# Side-chain swaps in an antibody Fv against a MazF family regulator

The target is a MazF family transcriptional regulator from Pseudonocardiales.

Target sequence: MRRGEVWRYRSVIEREGRSPLRLILSADSLIASSSVPTVYGAHFADTDPQSLVAVRVGEFGWANLVEIDRPLRSRLIERVGEATTVEMEQIDNALRATFEL

Starting Fv, numbered sequentially along each chain: VH: DVQLQESGPSLVKPSQTLSLTCSVTGDTESIIGISWIRKFPGNRLEYMGYVTRGGSTYYNPSLKSRISITRDTSKNQYYLDLNSVTTEDTATYYCANQLLNYWGQGTLVTVSA VL: DIVLTQSPATLSVTPGNSVSLSCRASQSIERHLHWYQQKSHESPRLLIKFANELVSGIPSRFSGSGSGTDFTLSINSVETEDFGMYFCQQSYELPRTFGGGTKLEIK

Folding the sequences together gives this model.
Amino acid sequence: MRRGEVWRYRSVIEREGRSPLRLILSADSLIASSSVPTVYGAHFADTDPQSLVAVRVGEFGWANLVEIDRPLRSRLIERVGEATTVEMEQIDNALRATFEL
Amino acid sequence: DVQLQESGPSLVKPSQTLSLTCSVTGDTESIIGISWIRKFPGNRLEYMGYVTRGGSTYYNPSLKSRISITRDTSKNQYYLDLNSVTTEDTATYYCANQLLNYWGQGTLVTVSA
Amino acid sequence: DIVLTQSPATLSVTPGNSVSLSCRASQSIERHLHWYQQKSHESPRLLIKFANELVSGIPSRFSGSGSGTDFTLSINSVETEDFGMYFCQQSYELPRTFGGGTKLEIK
Repeated sequence: MRRGEVWRYRSVIEREGRSPLRLILSADSLIASSSVPTVYGAHFADTDPQSLVAVRVGEFGWANLVEIDRPLRSRLIERVGEATTVEMEQIDNALRATFEL
Repeated sequence: DVQLQESGPSLVKPSQTLSLTCSVTGDTESIIGISWIRKFPGNRLEYMGYVTRGGSTYYNPSLKSRISITRDTSKNQYYLDLNSVTTEDTATYYCANQLLNYWGQGTLVTVSA
Repeated sequence: DIVLTQSPATLSVTPGNSVSLSCRASQSIERHLHWYQQKSHESPRLLIKFANELVSGIPSRFSGSGSGTDFTLSINSVETEDFGMYFCQQSYELPRTFGGGTKLEIK
């Protein structure tokens, strides 16, 4: 698991109509820490949210940087892809905008 | 496991609309969208486009306004319409999940007068 | 569109020997290159994703390498079930594109 990967998440409580995908946002050094059971992930929207902080990532939909959660590592069951370098630059810019950095 | 199956006519006349259905069974919630791909005689593959479960679409510019990809999520069915076909549209048509790791068996469509 | 050029077009091999199939992209696609097998009367089967990641259930005699523009699919000790068409496909940008294929046939 590395920053920029797209994973399928199996939630404990199903939420109808929501994408099961997460874009991994945690720094690789934090991902490597075995003592932390979660990582930071962005949700995907299936349709364009028309937001300055939503980024199209391939066929996975729009990573919505106002919808960040902390999925459990044990429930990230399948890596389905990864963002390109250009897409991650856009994600980084959207994160800076979201958090005013 | 998820299964994909194409259905529709095997013969279409020039100038008509080619209409195909992709039916999804099994783990239907693992599908985030459906892509359509065609294989011409001579083994050339062409990515046609996709539709997501949420209804967002992409169409290959090579097909311009001739293509429409739609879905009915309540039926787990996805649809391809290709307008104004010619003999050059003769191909085997596949649906696949958006990640292209699950494919239907394909259906040969012949465009002939 | 990103053009993928596969070589050779046809590769004849005696079972038990090893082969390498080439895919070259017209621009860098990083590691967003995938390999498929298609046997007669079957749909494409994904073998390798993201240049070098073997898909679950695919025999370990298959491997992939490369990044940027030059990619290789290797089959170590070809078996009779391996004969068929092999395609590369890029997911770096839309439209997704495929190589022209390499036919692997018995010598």

All structures and effects on binding described here come from computation, not experiment.

## Round 1: light-chain F50K

Light-chain Phe50, which lies against target Arg79, Gly81 and Glu82, becomes lysine. With F50K in place, the binder is predicted to fall far short of the starting design. No reliable binding mode emerges. Losing the flat ring and adding a positive charge near target Arg79 may both contribute.

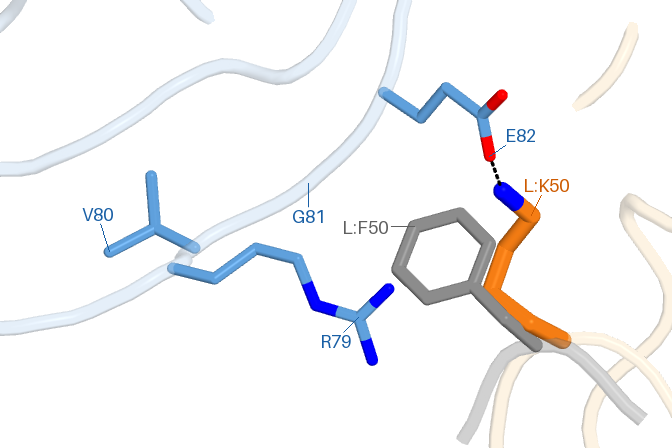
Light-chain F50K beside target Arg79, Val80, Gly81 and Glu82, with the old side chain gray, the new one orange and target residues blue. Here and below, any dashes link polar atoms that lie close in one sampled model; only those that persist from model to model count as bonds in the text.

## Round 2: heavy-chain L99D/light-chain Y92W

These swaps replace heavy-chain Leu99, which touches target Phe60 and Val80, and light-chain Tyr92, which touches target Thr84. The variant is expected to lose much of the starting affinity. It cannot be placed on the target with confidence. A carboxylate facing a hydrophobic patch is a plausible cause, although the bulkier tryptophan could share the blame.

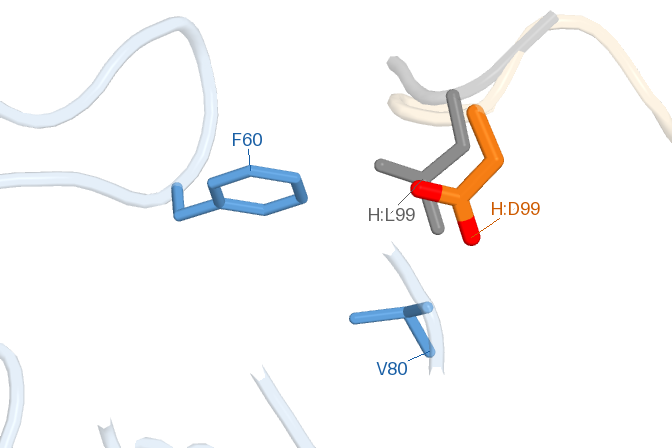
Heavy-chain L99D, laid onto the earlier design's pose, near target Phe60 and Val80.

## Round 3: heavy-chain T52S/Q98M

Before these swaps, heavy-chain Thr52 grazes target Asp46, while heavy-chain Gln98 rests on target Glu59 and hydrogen-bonds to its backbone. The predicted affinity of T52S/Q98M, set against the starting design, comes out ahead, and both swaps are kept.

Ser52 forms a hydrogen bond to target Asp46. Met98 stays against target Glu59 without the backbone bond, and light-chain Arg31 now sits near the like-charged target Arg2. The gain may reflect a better-placed hydroxyl, a less polar side chain at position 98, or both.

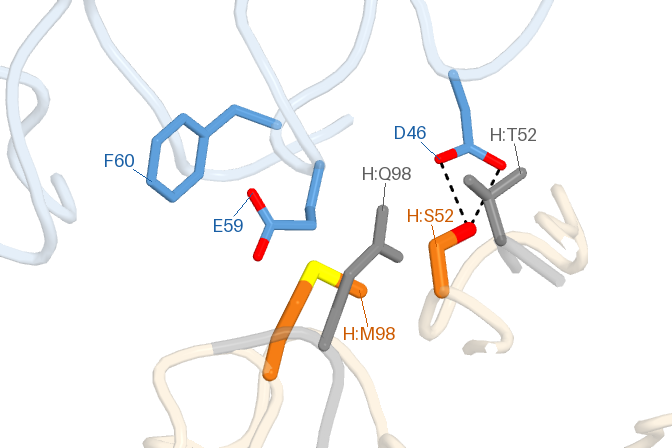
Heavy-chain T52S/Q98M with target Asp46, Glu59 and Phe60.

## Round 4: heavy-chain S30W

Heavy-chain Ser30, in marginal contact with target Arg8 and Glu78, becomes tryptophan. With S30W in place, the modelled binder appears to match the best design so far, and the swap is not kept.

Trp30 lies against target Arg8 and Pro20, and heavy-chain Arg53 gains a salt bridge to target Asp46. However, heavy-chain Tyr50 loses its packing against target Glu59, so gains and losses may cancel.

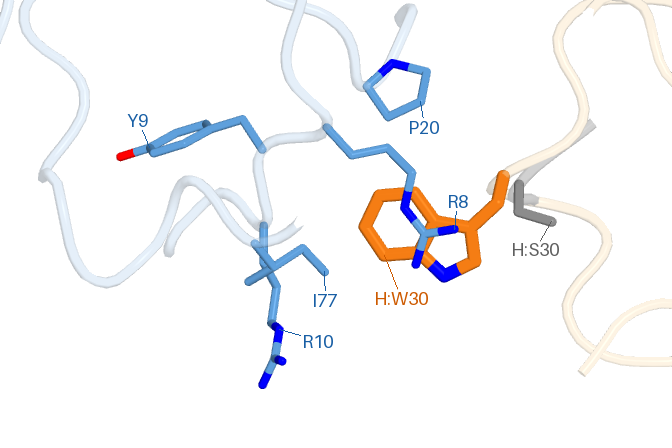
Heavy-chain S30W, with the old binder laid onto the new pose, near target Arg8, Tyr9, Arg10, Pro20 and Ile77.

## Round 5: heavy-chain S52G/G54K

This pair replaces heavy-chain Ser52, hydrogen-bonded to target Asp46, and heavy-chain Gly54, which brushes the same residue. The variant is predicted to lose a great deal of affinity. Its position on the target is uncertain, even though lysine might seem to suit an aspartate. The missing hydroxyl or a distorted loop could be responsible.

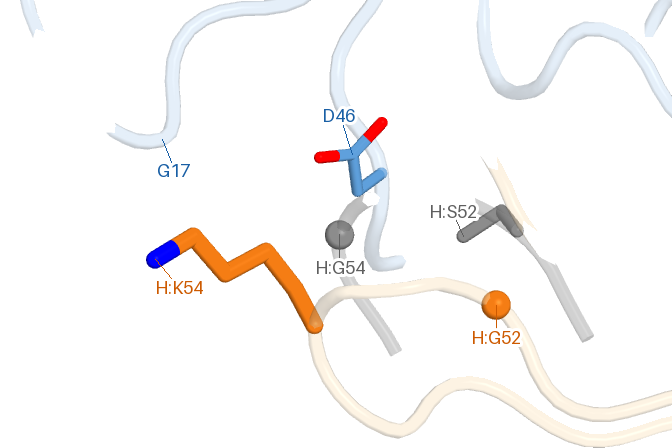
Heavy-chain S52G/G54K near target Gly17 and Asp46.

## Round 6: heavy-chain S56G

Heavy-chain Ser56, which presses against target Asp46 and hydrogen-bonds with it, becomes glycine. The computed affinity of S56G comes out far ahead of the best design so far, and the swap is carried forward.

Gly56 only skims target Asp46 and Thr47, while light-chain Leu94 gains contact with target Gly58. The local contacts do not explain the gain. Possibly the smaller, more flexible residue lets the Fv settle better elsewhere.

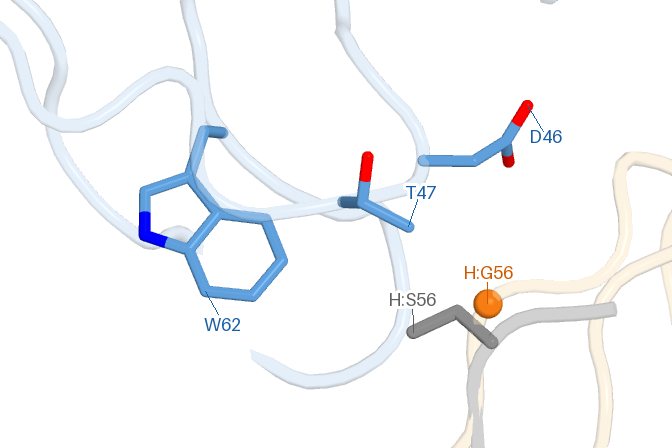
Heavy-chain S56G with target Asp46, Thr47 and Trp62.

## Round 7: heavy-chain G56S/light-chain L94I

Heavy-chain Gly56, at the edge of target Asp46 and Thr47, returns to serine, and light-chain Leu94, against target Gly58, becomes isoleucine. With both in place, the binder is predicted to underperform the best design so far by a wide margin.

Ser56 bonds to the backbone of target Asp46, but heavy-chain Ser52 loses its bond to that residue, and Ile94 makes no lasting contact. Round 6 suggests that the serine is costly, and the differently branched isoleucine may add to the loss.

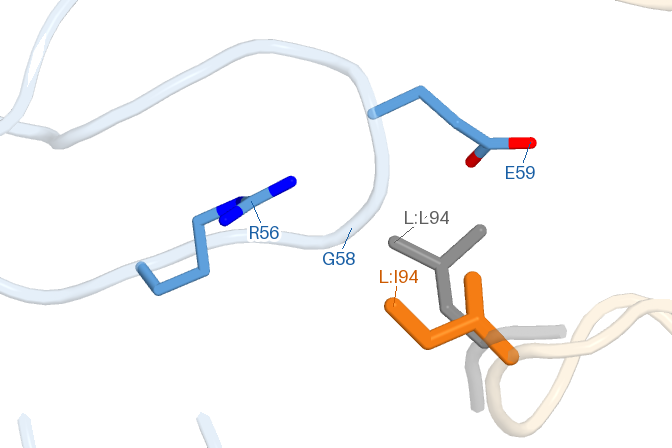
Light-chain L94I near target Arg56, Gly58 and Glu59.

## Round 8: light-chain R96G

Light-chain Arg96, which forms a salt bridge with target Glu59, becomes glycine. The R96G variant is expected to lose affinity sharply. Gly96 has no stable contact with the target, and light-chain Leu94 leaves target Gly58. The charge pair probably anchors this loop.

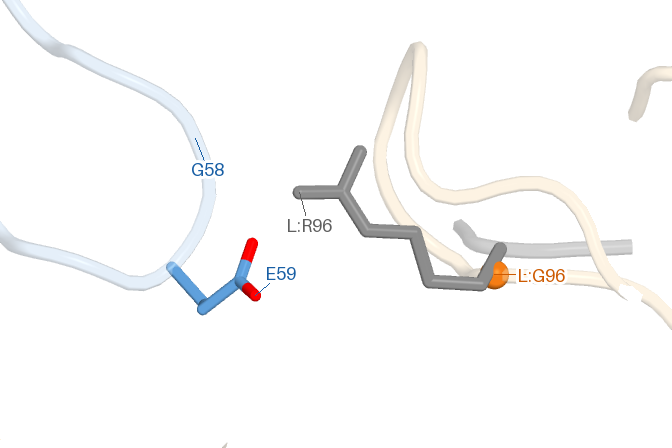
Light-chain R96G with target Gly58 and Glu59.

## Round 9: heavy-chain I32Y/light-chain L94F

Aromatic rings replace heavy-chain Ile32, nestled against target Leu21, Phe60 and Val80, and light-chain Leu94, against target Gly58. The variant's modelled affinity comes out far behind the best design so far.

Tyr32 keeps target Leu21 and Val80 but loses Phe60. Phe94 touches target Gly58 and Glu59, while light-chain Phe50 parts from target Arg79. Either larger ring may push the interface out of register.

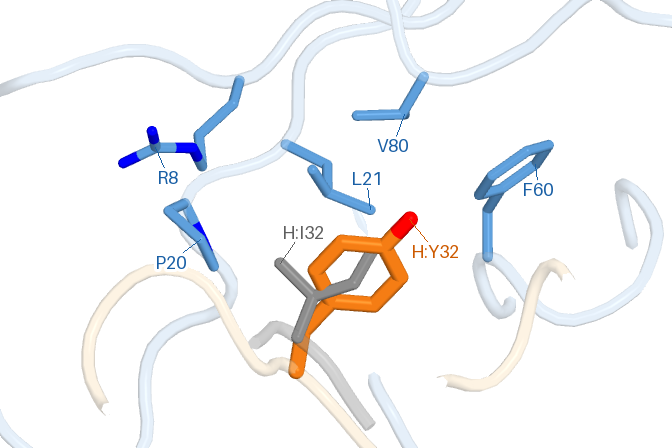
Heavy-chain I32Y among target Arg8, Pro20, Leu21, Phe60 and Val80.

## Round 10: heavy-chain L99G/light-chain Y92R

The residues replaced are heavy-chain Leu99, now touching target Val80, and light-chain Tyr92, on target Thr84. With L99G/Y92R in place, the binder is predicted to roughly match the best design so far, and neither swap is kept.

Gly99 makes no steady contact and light-chain Leu94 loses target Gly58, but Arg92 still lies against target Thr84. Leucine at position 99 seems to contribute little, unless the arginine compensates for its removal.

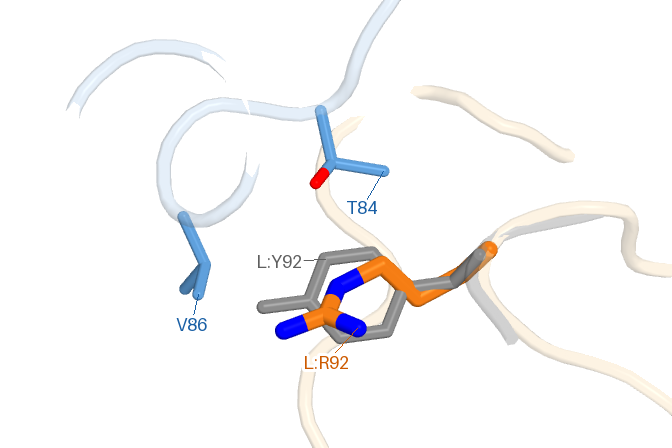
Light-chain Y92R beside target Thr84 and Val86.

## Round 11: heavy-chain T57D

Heavy-chain Thr57, which has no consistent contact with the target, becomes aspartate. The T57D variant is expected to keep about the same affinity as the best design so far, and is not adopted. Asp57 also finds no partner, which probably explains why the added charge matters little.

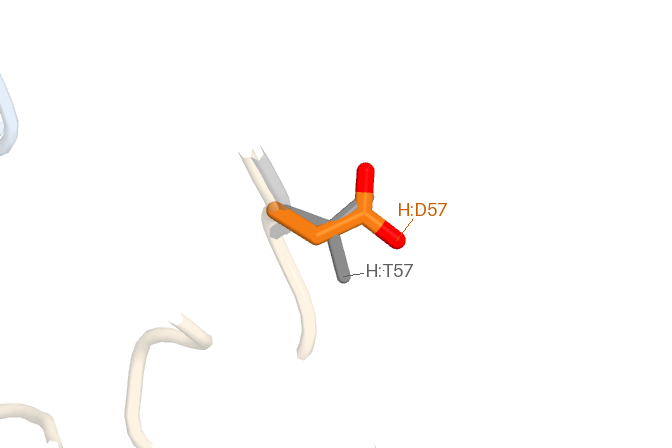
Heavy-chain T57D, with no target residue close enough to be drawn.

## Round 12: heavy-chain L99Y

Heavy-chain Leu99, in contact with target Val80, becomes tyrosine. Set against the best design so far, the predicted affinity of L99Y comes out ahead, and the swap is kept.

Tyr99 covers target Phe60 and Val80 and hydrogen-bonds to target Glu78. Heavy-chain Met98 also reaches target Phe60. Tyrosine seems to suit a hydrophobic patch with an acidic rim, offering a ring to one and a hydroxyl to the other. This fits round 10, where leucine appears to make little use of the site.

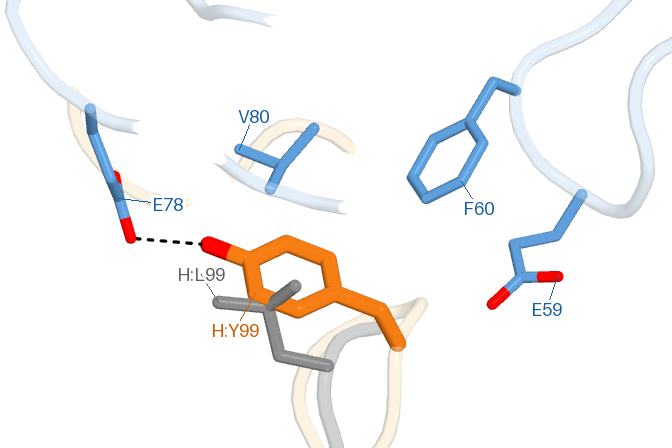
Heavy-chain L99Y with target Glu59, Phe60, Glu78 and Val80.

## Round 13: heavy-chain M98K

Heavy-chain Met98, lying across target Glu59 and Phe60, becomes lysine. With M98K in place, the modelled binder appears to underperform the best design so far.

Lys98 touches target Glu59 and bonds to its backbone, but forms no salt bridge. Heavy-chain positions 32 and 98 both lose target Phe60, and heavy-chain Tyr99 loses its bond to target Glu78. A charged tip probably unsettles this largely nonpolar cluster.

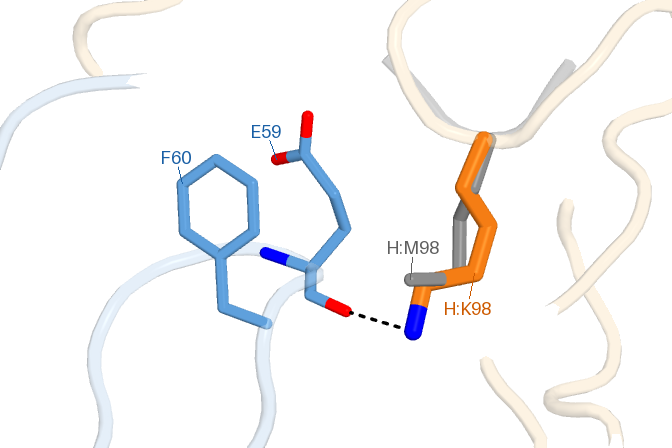
Heavy-chain M98K beside target Glu59 and Phe60.

## Round 14: heavy-chain Y58Q

Heavy-chain Tyr58, in glancing contact with target Arg56, becomes glutamine. The Y58Q variant is predicted to lose affinity. Gln58 gains a hydrogen bond to target Arg56, but heavy-chain Met98 and Tyr99 both come away from target Phe60. The new bond may be bought at the price of more valuable packing.

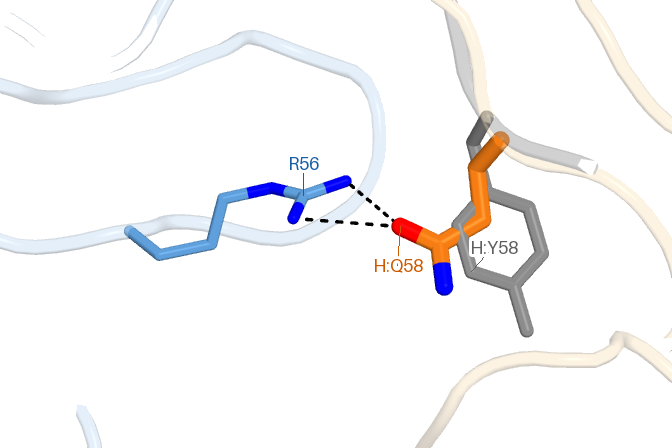
Heavy-chain Y58Q beside target Arg56.

## Round 15: heavy-chain Y50W

Heavy-chain Tyr50, which hydrogen-bonds to target Arg56 and rests on target Glu59, becomes tryptophan. The computed affinity of Y50W comes out far behind the best design so far.

Trp50 contacts target Gly58 and Glu59 but lacks the bond to target Arg56. Heavy-chain Ile32 and Met98 lose target Phe60, and light-chain Leu94 loses target Gly58. Beyond removing the hydroxyl, the larger ring likely displaces its neighbours.

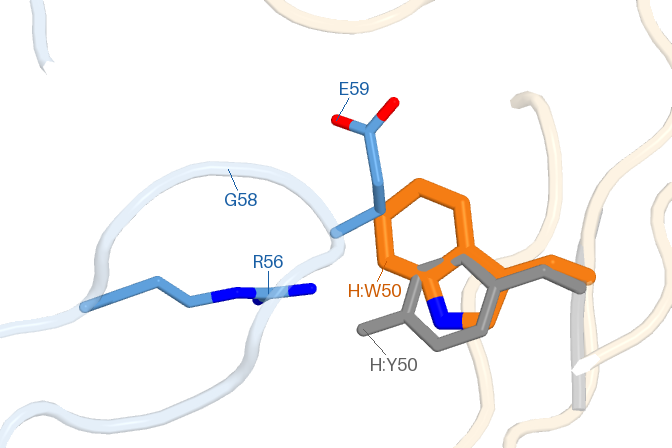
Heavy-chain Y50W with target Arg56, Gly58 and Glu59.

## Round 16: heavy-chain M98P/light-chain E53Q

These swaps replace heavy-chain Met98, on target Glu59 and Phe60, and light-chain Glu53, salt-bridged to target Arg79 but close to the like-charged target Glu82. With both in place, the binder is predicted to bind far more weakly than the best design so far.

Pro98 keeps only target Glu59, and Gln53 hydrogen-bonds to target Arg79. Heavy-chain Tyr47 and light-chain Leu94 gain contacts with target Glu59. Lost packing, a constrained backbone or the missing salt bridge could each outweigh those additions.

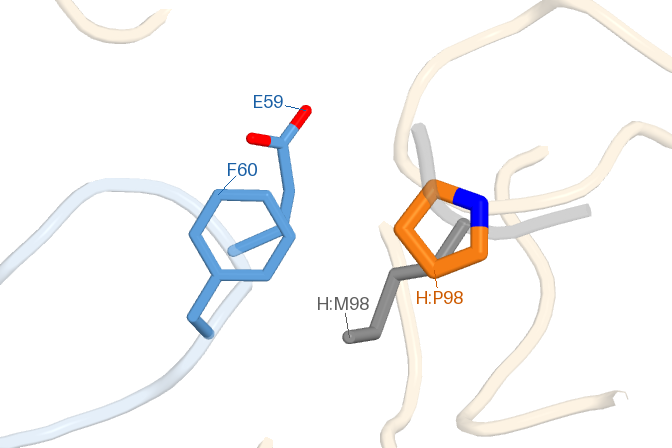
Heavy-chain M98P beside target Glu59 and Phe60.

## Round 17: light-chain R96S

Light-chain Arg96, the salt-bridge partner of target Glu59, becomes serine. The R96S variant is expected to suffer a large loss of affinity.

Ser96 holds no contact with the target. Light-chain Leu94 loses target Gly58, and heavy-chain Ile32 and Met98 lose target Phe60. Together with R96G, this suggests that a small neutral residue cannot replace arginine's reach and charge.

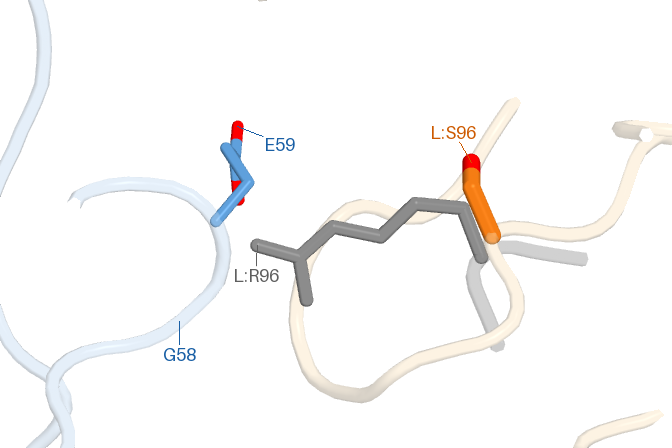
Light-chain R96S with target Gly58 and Glu59.

## The design carrying heavy-chain T52S/S56G/Q98M/L99Y

The best design overall combines the swaps from rounds 3, 6 and 12 with an unchanged light chain. It is predicted to bind far better than the starting Fv, and its interface is modelled with confidence.

Final sequence: VH: DVQLQESGPSLVKPSQTLSLTCSVTGDTESIIGISWIRKFPGNRLEYMGYVSRGGGTYYNPSLKSRISITRDTSKNQYYLDLNSVTTEDTATYYCANMYLNYWGQGTLVTVSA VL: DIVLTQSPATLSVTPGNSVSLSCRASQSIERHLHWYQQKSHESPRLLIKFANELVSGIPSRFSGSGSGTDFTLSINSVETEDFGMYFCQQSYELPRTFGGGTKLEIK

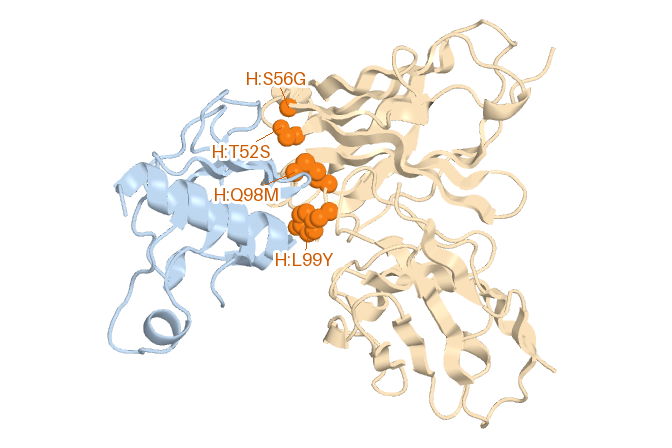
The whole final complex, with the target pale blue, the binder pale orange and the side chains that differ from the start as orange spheres.

## What the predictions favor

The predictions favor nonpolar packing over target Leu21, Phe60 and Val80. Heavy-chain Ile32, Met98 and Tyr99 supply it, with the tyrosine hydroxyl also reaching target Glu78. Beside this patch, target Glu59 is best served by a long, positive side chain, light-chain Arg96, and by heavy-chain Tyr50, which also bonds to target Arg56. Near target Asp46, small residues are preferred: serine at heavy-chain position 52 and, most clearly, glycine at 56.

Along target Arg79 to Thr85, the models favor keeping the ring of light-chain Phe50. The best design also retains salt bridges from light-chain Glu53 to target Arg79 and from light-chain Arg31 to target Glu82, though neither is tested alone.

The predictions argue against lysine at light-chain position 50 or heavy-chain position 98, small residues at light-chain position 96, and tryptophan at heavy-chain position 50. Heavy-chain Tyr32, Pro98 and Asp99 are also suspect, although each appears only in a paired swap. An extra hydrogen bond does not ensure better predicted binding, especially when packing on target Phe60 is lost in exchange.